The target is a bacterial NADH:ubiquinone oxidoreductase 30kDa subunit domain-containing protein.

Target sequence: MIKIEVSLENVRDKIKEFYKEKEWHFLTLNGVALEDNKVEIQWIFSKYEAMDEVVVFYAKIKYSEIVPSIVDIIPSAIISQREIVDMFGVEVEGSEKGLYLDEDSELRPLSCTVN

Starting nanobody, numbered sequentially rather than by an antibody scheme: EVQLVESGGGLVEAGGSLRLSCVASGLTFSSYIMAWFRQVPGQEREFVSHIAPGRDHPYYADSVKGRFTISRDNAKNAMYLQMNELKPDDTAVYYCAADRIFSPSLLLSPGYEFWGQGTQVTVSS

Folding the sequences together gives this model.
């Protein structure tokens, strides 16, 4: 496992340079609670051909800071971003709590359901 | 030594309310995710609710959403579960748990770092 410290200002550029869709699988956006009202945010990748090869980009931030979105780089990251917001209250740019209806709209358009 | 001590369990009629408390010692309480789990004999522990540190952000299992409210008081090292509109299916031993990991894919209900001894909640019909 390789850990790479990043900042919120450079993490998008670091991931953009690193990520090759055919080589790396984005596993999840994770968090670890720290002391002094801080959290370590982790972007976790594994290699498709060697799943025990793991790369973790991490940043230690305050809960008040807004995590940049990487969905434009890695579309599948939207799931992990929405989950960490909804379950733990971490703020991610463009991922708002309570937008579950938009996912239902893609699978089951609101015009087709009564709710 | 870390200790989590639950209290507030008891017998209540269906539709009634109970308030559970969990008092923690031996850890930096404000830095932990605090959670409630419950267990019926012969079944695995079931996630009920947790409250994340920092913003005190709550999260609930679908089966209790709208009826239960989790809260925390960092000054008292205490977490609470207000349980309203109780149903016989809510009958279980309720456990307090503590961890620091924010993993949305956590299928690790027994994977919390620290656990209490539990308090019995019985809901009669």
């Amino acid at each position: 496992m390789i850990k790479i410290e990043v900042s919120l200002e450079n993490v998008r550029d670091k991931i953009k340079e690193f990520y090759k869709e055919k080589e790396w699988h984005f596993l999840t956006l994770n968090g670890v609670a720290l002391e002094d009202n801080k959290v370590e945010i982790q972007w976790i990748f594994s290699k498709y051909e060697a799943m025990d090869e793991v790369v973790v980009f991490y940043a230690k931030i305050k809960y008040s800071e807004i995590v940049p979105s990487i969905v434009d780089i890695i579309p599948s990251a939207i799931i992990s971003q929405r989950e960490i917001v909804d379950m733990f209250g971490v703020e991610v740019e463009g991922s708002e709590k309570g937008l579950y209806l938009d996912e239902d709209s893609e699978l089951r358009p609101l015009s087709c359901t009564v709710n | 030594e870390v200790q989590l001590v639950e209290s507030g369990g008891g017998l209540v009629e269906a539709g009634g309310s109970l308030r559970l408390s969990c008092v923690a010692s031996g850890l930096t309480f404000s830095s932990y995710i605090m959670a409630w789990f419950r267990q019926v004999p012969g079944q695995e522990r079931e996630f009920v609710s947790h409250i994340a540190p920092g913003r005190d952000h709550p999260y609930y299992a679908d089966s209790v959403k709208g009826r239960f409210t989790i809260s925390r008081d960092n000054a008292k090292n205490a977490m609470y579960l207000q349980m309203n509109e109780l149903k016989p299916d809510d009958t279980a031993v309720y456990y307090c748990a503590a961890d620091r990991i924010f993993s949305p894919s956590l299928l690790l209900s027994p994977g919390y770092e620290f656990w209490g001894q539990g308090t019995q909640v019985t809901v009669s019909s």

All structures and binding outcomes described here are computed rather than measured.

## Candidate 1

The starting nanobody, the first template, receives His57Tyr/Arg100Phe/Ser103Ala. In CDR2, His57 hydrogen-bonds to the backbone of target Asp86. In CDR3, Arg100 pairs backbones with target Ala33, and Ser103 grazes target Asn30 and Phe88. Against the template, predicted binding is far weaker, and no reliable pose emerges. Tyrosine may be too long to reproduce the histidine's bond, although that edit is not tested alone.

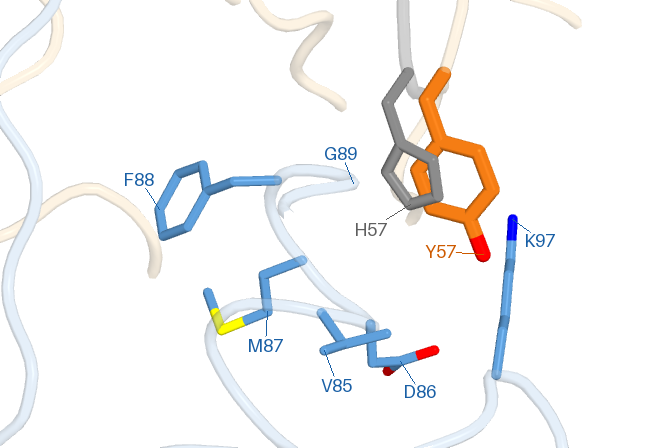
His57Tyr overlaid on the template's pose, with the old side chain gray, the new one orange and target residues, including Asp86 and Met87, blue. The close-ups each come from a single predicted structure, whose polar contacts are dashed; the discussion ignores those that don't recur across predictions.

## Candidate 2

In Gly54Ser/Tyr59Ile/Ile101Leu, the main contact at stake is that of CDR2 Tyr59 with target Asp86 and Met87; Gly54 and Ile101 make only glancing contacts. The edits seem to hurt predicted binding severely. The complex cannot be modelled confidently, perhaps because branched isoleucine covers the target helix less well than a flat ring.

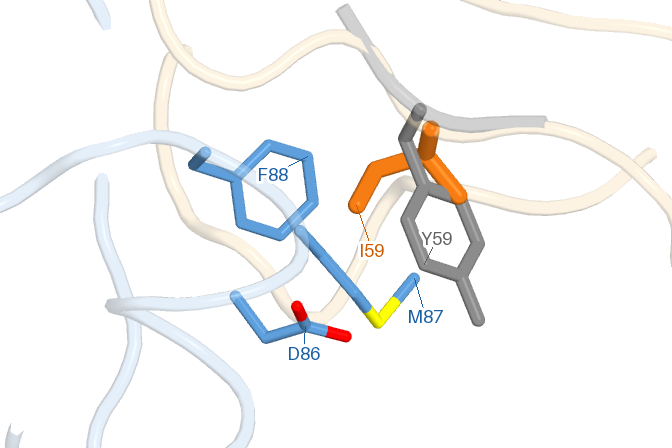
Tyr59Ile overlaid on the template's pose, beside target Asp86, Met87 and Phe88.

## Candidate 3

Ser31Thr/Gly54Pro alters a CDR1 serine resting on target Glu35 and a CDR2 glycine skimming target Asn37 and Tyr63. The pair is expected to leave the nanobody binding far less tightly. No dependable pose results, and proline may forbid a loop conformation that flexible glycine allows.

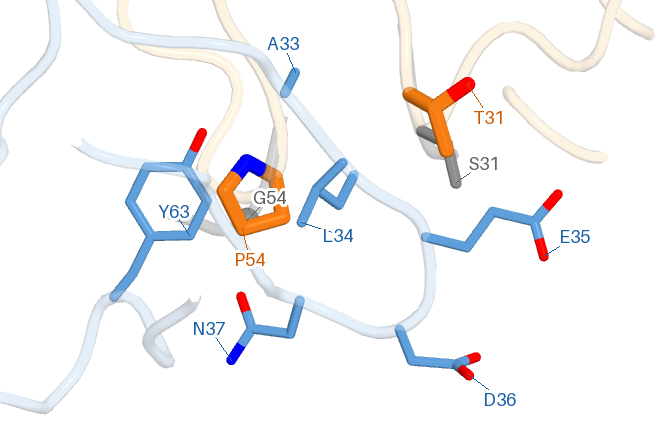
Ser31Thr/Gly54Pro near target Glu35, Asn37 and Tyr63.

## Candidate 4

Ile33Ala/Pro53Ala/Arg55Gly trims three side chains. Ile33 in CDR1 contacts target Phe88, while in CDR2 Pro53 brushes target Tyr63 and Arg55 forms a salt bridge with target Glu91. Relative to the template, computed binding is much weaker, with no convincing pose. Removing both nonpolar packing and a charge pair plausibly costs too much.

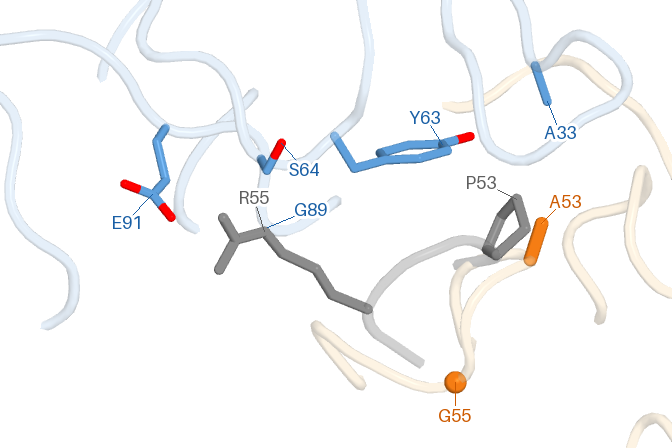
Pro53Ala/Arg55Gly overlaid on the template's pose, near target Tyr63 and Glu91.

## Candidate 5

Ile33Leu/Ala52Ile/His57Asp changes three residues that all lie against target Phe88. In the prediction, the set appears very damaging to binding. The nanobody's placement becomes uncertain: isoleucine may crowd the ring, and aspartate may be repelled by target Asp86.

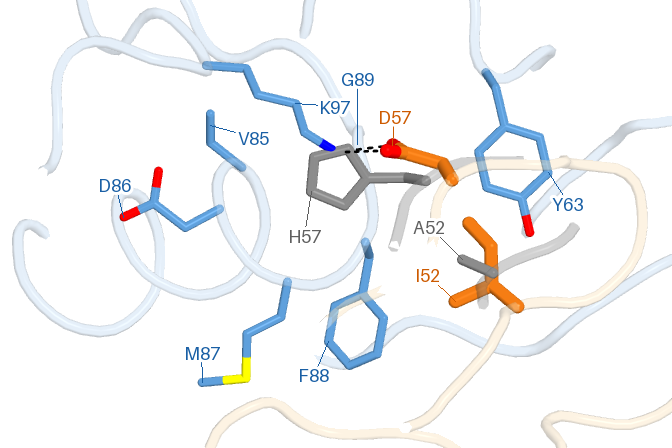
Ala52Ile/His57Asp beside target Asp86, Met87 and Phe88.

## Candidate 6

Ala52Glu/Pro53Ser/Ser103Met replaces the CDR2 alanine on target Phe88 and two residues in marginal contact. The nanobody is predicted to hold the target far less tightly, and no trustworthy complex is obtained. A likely difficulty is burying a carboxylate against a nonpolar ring, which cannot replace the water it loses.

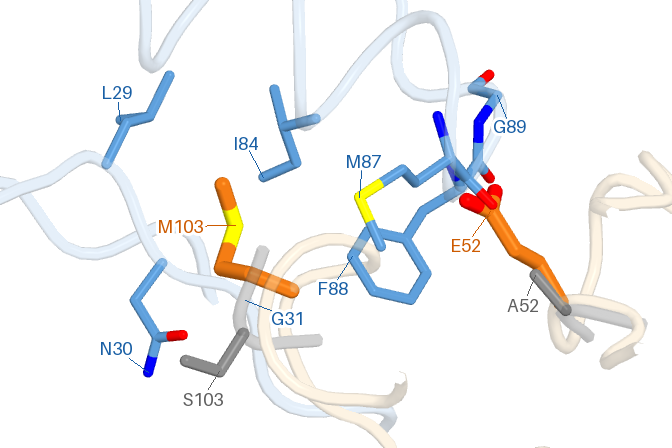
Ala52Glu/Ser103Met overlaid on the template's pose, near target Asn30, Met87 and Phe88.

## Candidate 7

Phe102Met/Pro104Ala alters CDR3 of the still unchanged template. Phe102 pairs backbones with target Gly31 and sits among target Ala33, Val39, Tyr63, Phe88 and Val90; Pro104 rests on target Glu83, Met87 and Phe88. Against the template, predicted binding is far stronger, and this candidate becomes the template.

Met102 keeps the backbone bond and the packing against target Val39, Tyr63 and Phe88, whereas Ala104 only skims the helix. Binder His50, Ile101 and Leu106 gain packing against target Met87, Val32 and Phe88, respectively. A flexible hydrophobic side chain and release from proline's constraint may let the loop settle better, but the two contributions cannot be separated.

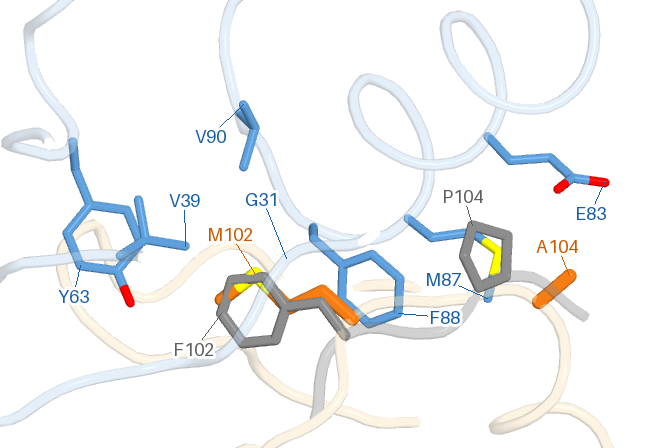
Phe102Met/Pro104Ala among target Val39, Tyr63, Met87 and Phe88.

## Candidate 8

Next comes Phe29Val/Ser31Asn/Ile101Leu. In CDR1, Phe29 has no lasting target contact, and Ser31 touches target Glu35 and bonds to the backbone of target Leu34; in CDR3, Ile101 meets target Val32. The edits seem to help predicted binding, and all three are carried forward.

Asn31 stays on target Glu35 without the hydrogen bond, Leu101 moves to target Asn30, and binder Pro53 gains packing with target Tyr63. These contacts do not clearly explain the gain. Ile101Leu also appears in candidate 2, so a rejected set can contain an acceptable edit.

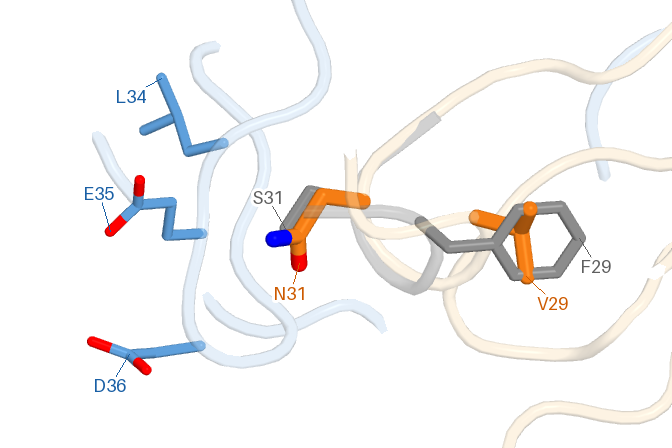
Phe29Val/Ser31Asn with target Leu34, Glu35 and Asp36, the previous binder overlaid on the new pose.

## Candidate 9

Asn31Glu/Arg100Leu/Ser103Thr affects the contact with target Glu35, the backbone pairing with target Ala33 and a lightly engaged CDR3 serine. Binding is expected to be much looser, and the pose is unresolved. Adding an acid and removing a base near target Glu35 and Asp36 may be electrostatically unfavorable.

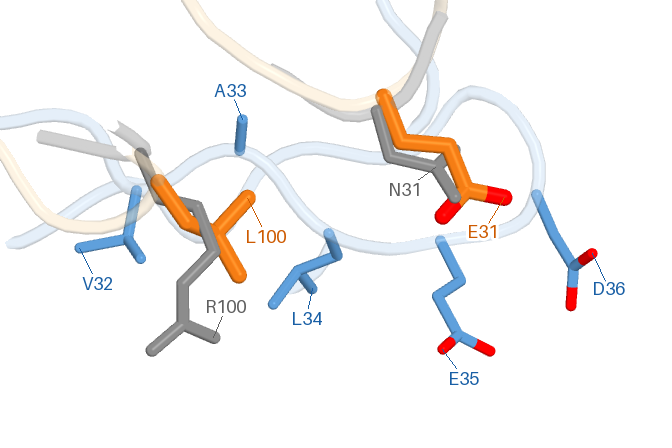
Asn31Glu/Arg100Leu overlaid on the template's pose, along target Val32 to Asp36.

## Candidate 10

Asn31Ile/Arg55Met/Ala104Tyr replaces the neighbor of target Glu35, the salt-bridge partner of target Glu91, and the alanine against target Glu83 and Met87. Compared with the template, modelled binding is far weaker.

The pose shifts. Ile31 keeps its contact and Tyr104 additionally reaches target Leu110, but neutral Met55 loses the salt bridge and binder His57 stops packing against target Met87. The missing charge and the added bulk against the helix may both contribute.

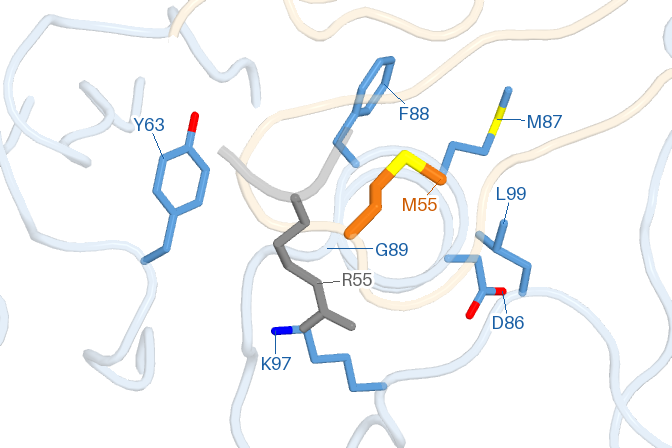
Arg55Met near target Tyr63, Phe88 and Gly89.

## Candidate 11

Ile33Val/Gly54Ala/Pro110Ser shortens a side chain on target Phe88, adds a methyl group where glycine grazes target Asn37 and Tyr63, and replaces a CDR3 proline with no steady contact. The combination appears to improve predicted binding and becomes the template.

In a shifted pose, Val33 still meets target Phe88, and Ala54 lies against target Tyr63 and Gly89. Binder His57 loses packing with target Met87, as does Arg55 with target Glu91, though the salt bridge persists. The methyl may fill a small gap, but no edit can be credited alone.

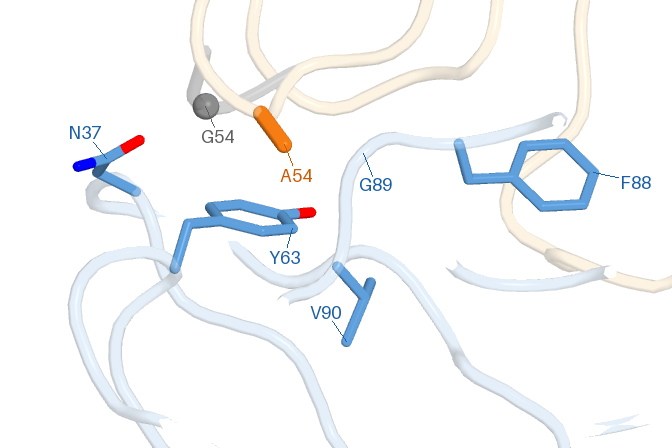
Gly54Ala beside target Asn37, Tyr63 and Gly89.

## Candidate 12

Val33Phe/Ala54Glu/Ala104Tyr enlarges three small residues, which face target Phe88, Tyr63 and Met87, respectively. Against the new template, computed binding is much weaker. No credible pose remains, which suggests that these sites cannot take so much added volume together.

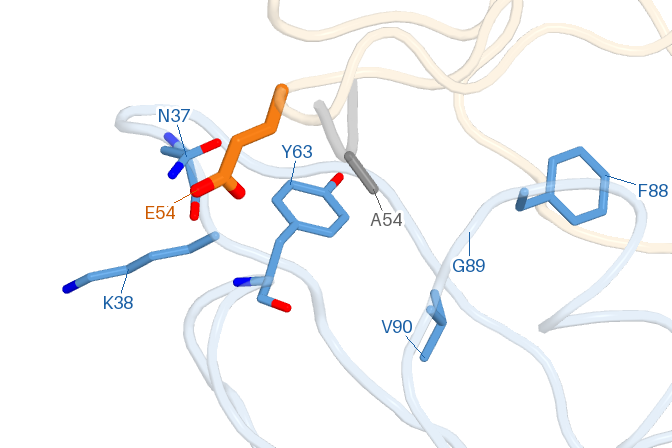
Ala54Glu overlaid on the template's pose, near target Asn37, Tyr63 and Gly89.

## Candidate 13

Ser103Pro/Ala104Ile changes adjacent CDR3 residues that each brush target Met87. The pair is predicted to leave the nanobody far less tightly bound, with no well-defined placement. Proline and a branched neighbor both restrict the backbone and might pull binder Met102 out of position.

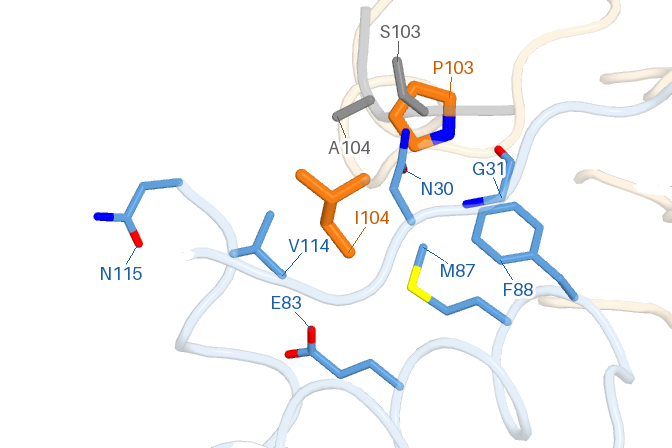
Ser103Pro/Ala104Ile near target Asn30, Glu83, Met87 and Phe88.

## Candidate 14

Arg55Asp/Arg100Phe replaces two arginines. Arg55 bridges to target Glu91 and bonds to the backbones of target Tyr63 and Gly89, while Arg100 bonds to target Ala33. Modelled binding seems to suffer greatly, and the pose is indeterminate. Aspartate would plausibly repel the glutamate, and neither new side chain can donate arginine's hydrogen bonds.

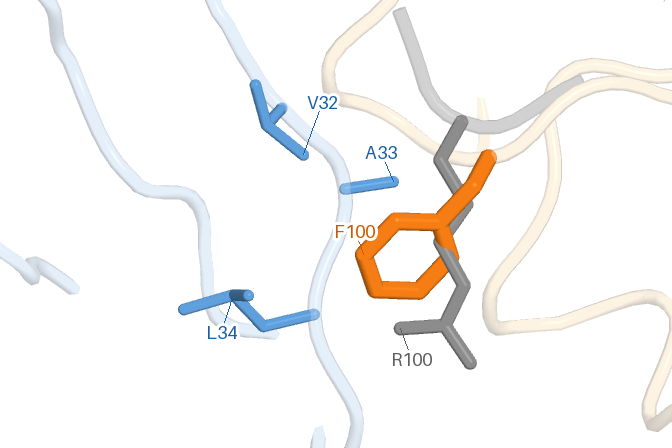
Arg100Phe overlaid on the template's pose, beside target Val32, Ala33 and Leu34.

## Candidate 15

Asn31Trp/Ala54Tyr/Met102Thr alters the contacts with target Glu35 and Tyr63, together with the methionine that reaches target Val39 and Phe88. Binding is expected to be far less tight. There is no reliable structure to inspect, but threonine is probably too short and polar for the methionine's hydrophobic site.

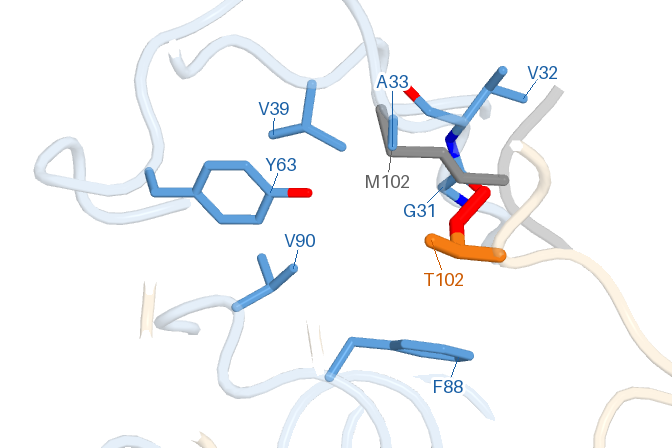
Met102Thr among target Gly31, Val39, Tyr63 and Phe88.

## Candidate 16

Ala54Tyr/Ala104Lys replaces one alanine packed against target Tyr63 and Gly89 and another grazing target Glu83 and Met87. Relative to the template, predicted binding is weaker.

Tyr54 hydrogen-bonds to the backbones of target Asp36 and Asn37, and binder Pro53 and Arg55 gain packing, while Lys104 remains marginal. The added contacts do not explain the decline. Since Tyr54 permits a pose here, the other edits in candidate 15 become likelier causes of that larger loss.

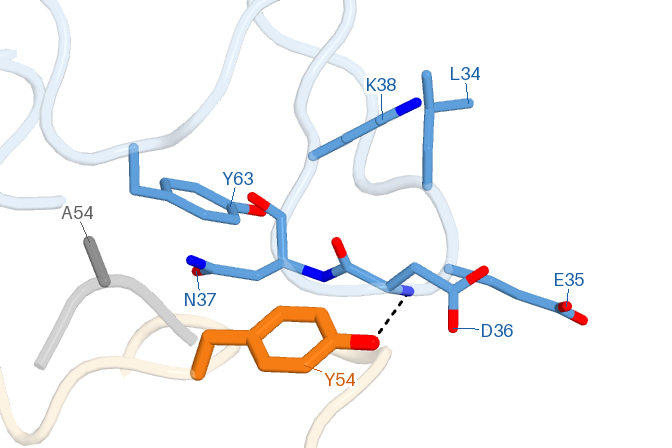
Ala54Tyr near target Asp36, Asn37 and Tyr63, with the previous binder overlaid on the new pose.

## Candidate 17

Pro53Ile/Leu106Tyr changes the CDR2 proline on target Tyr63 and the CDR3 leucine on target Phe88. The edits appear to reduce predicted binding sharply, leaving no clear pose. Proline may help shape its loop, and tyrosine may fit poorly beside an already surrounded ring.

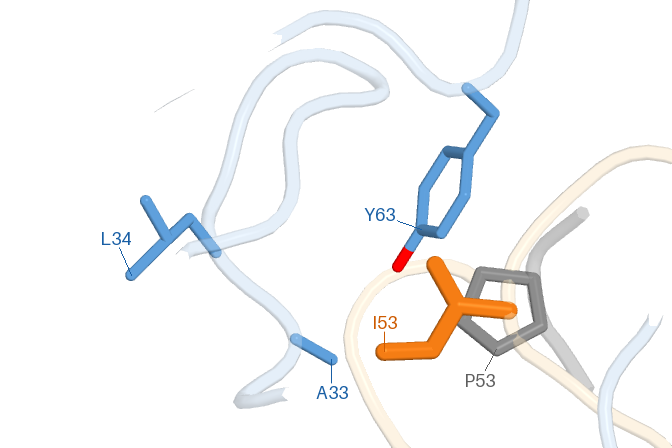
Pro53Ile overlaid on the template's pose, near target Ala33, Leu34 and Tyr63.

## The resulting design and the target's preferences

Candidate 11 is the best design overall and is predicted to bind far more strongly than the starting nanobody. It carries Phe29Val/Ser31Asn/Ile33Val/Gly54Ala/Ile101Leu/Phe102Met/Pro104Ala/Pro110Ser.

Final sequence: EVQLVESGGGLVEAGGSLRLSCVASGLTVSNYVMAWFRQVPGQEREFVSHIAPARDHPYYADSVKGRFTISRDNAKNAMYLQMNELKPDDTAVYYCAADRLMSASLLLSSGYEFWGQGTQVTVSS

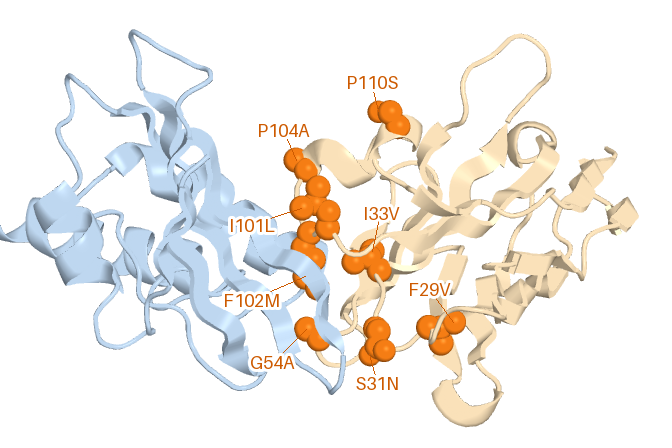
The final complex, with the target pale blue, the binder pale orange and side chains that differ from the start as orange spheres.

The predictions favor a binder that surrounds target Phe88 with small or aliphatic side chains, here Val33, Ala52 and Leu106. Flexible, nonpolar Met102 joins them and extends to target Val39 and Tyr63. Compact Pro53 and Ala54 suit the surface at target Tyr63, while Tyr59 and Leu107 cover target Met87.

Around this core, the favored polar contacts are mostly with the target's backbone. Binder Arg100 and Met102 pair with the strand at target Ala33 and Gly31, and binder His50 and His57 bond to the helix at target Met87 and Asp86. Binder position 55 is best served by a long, positive side chain that reaches target Glu91.

The predictions disfavor acidic residues at binder positions 31, 52, 54, 55 and 57, bulky ones at 52, 54 and 104, new prolines at 54 and 103, and the loss of Pro53, Arg55 or Arg100. Because every candidate combines edits, these preferences remain inferences from groups of changes.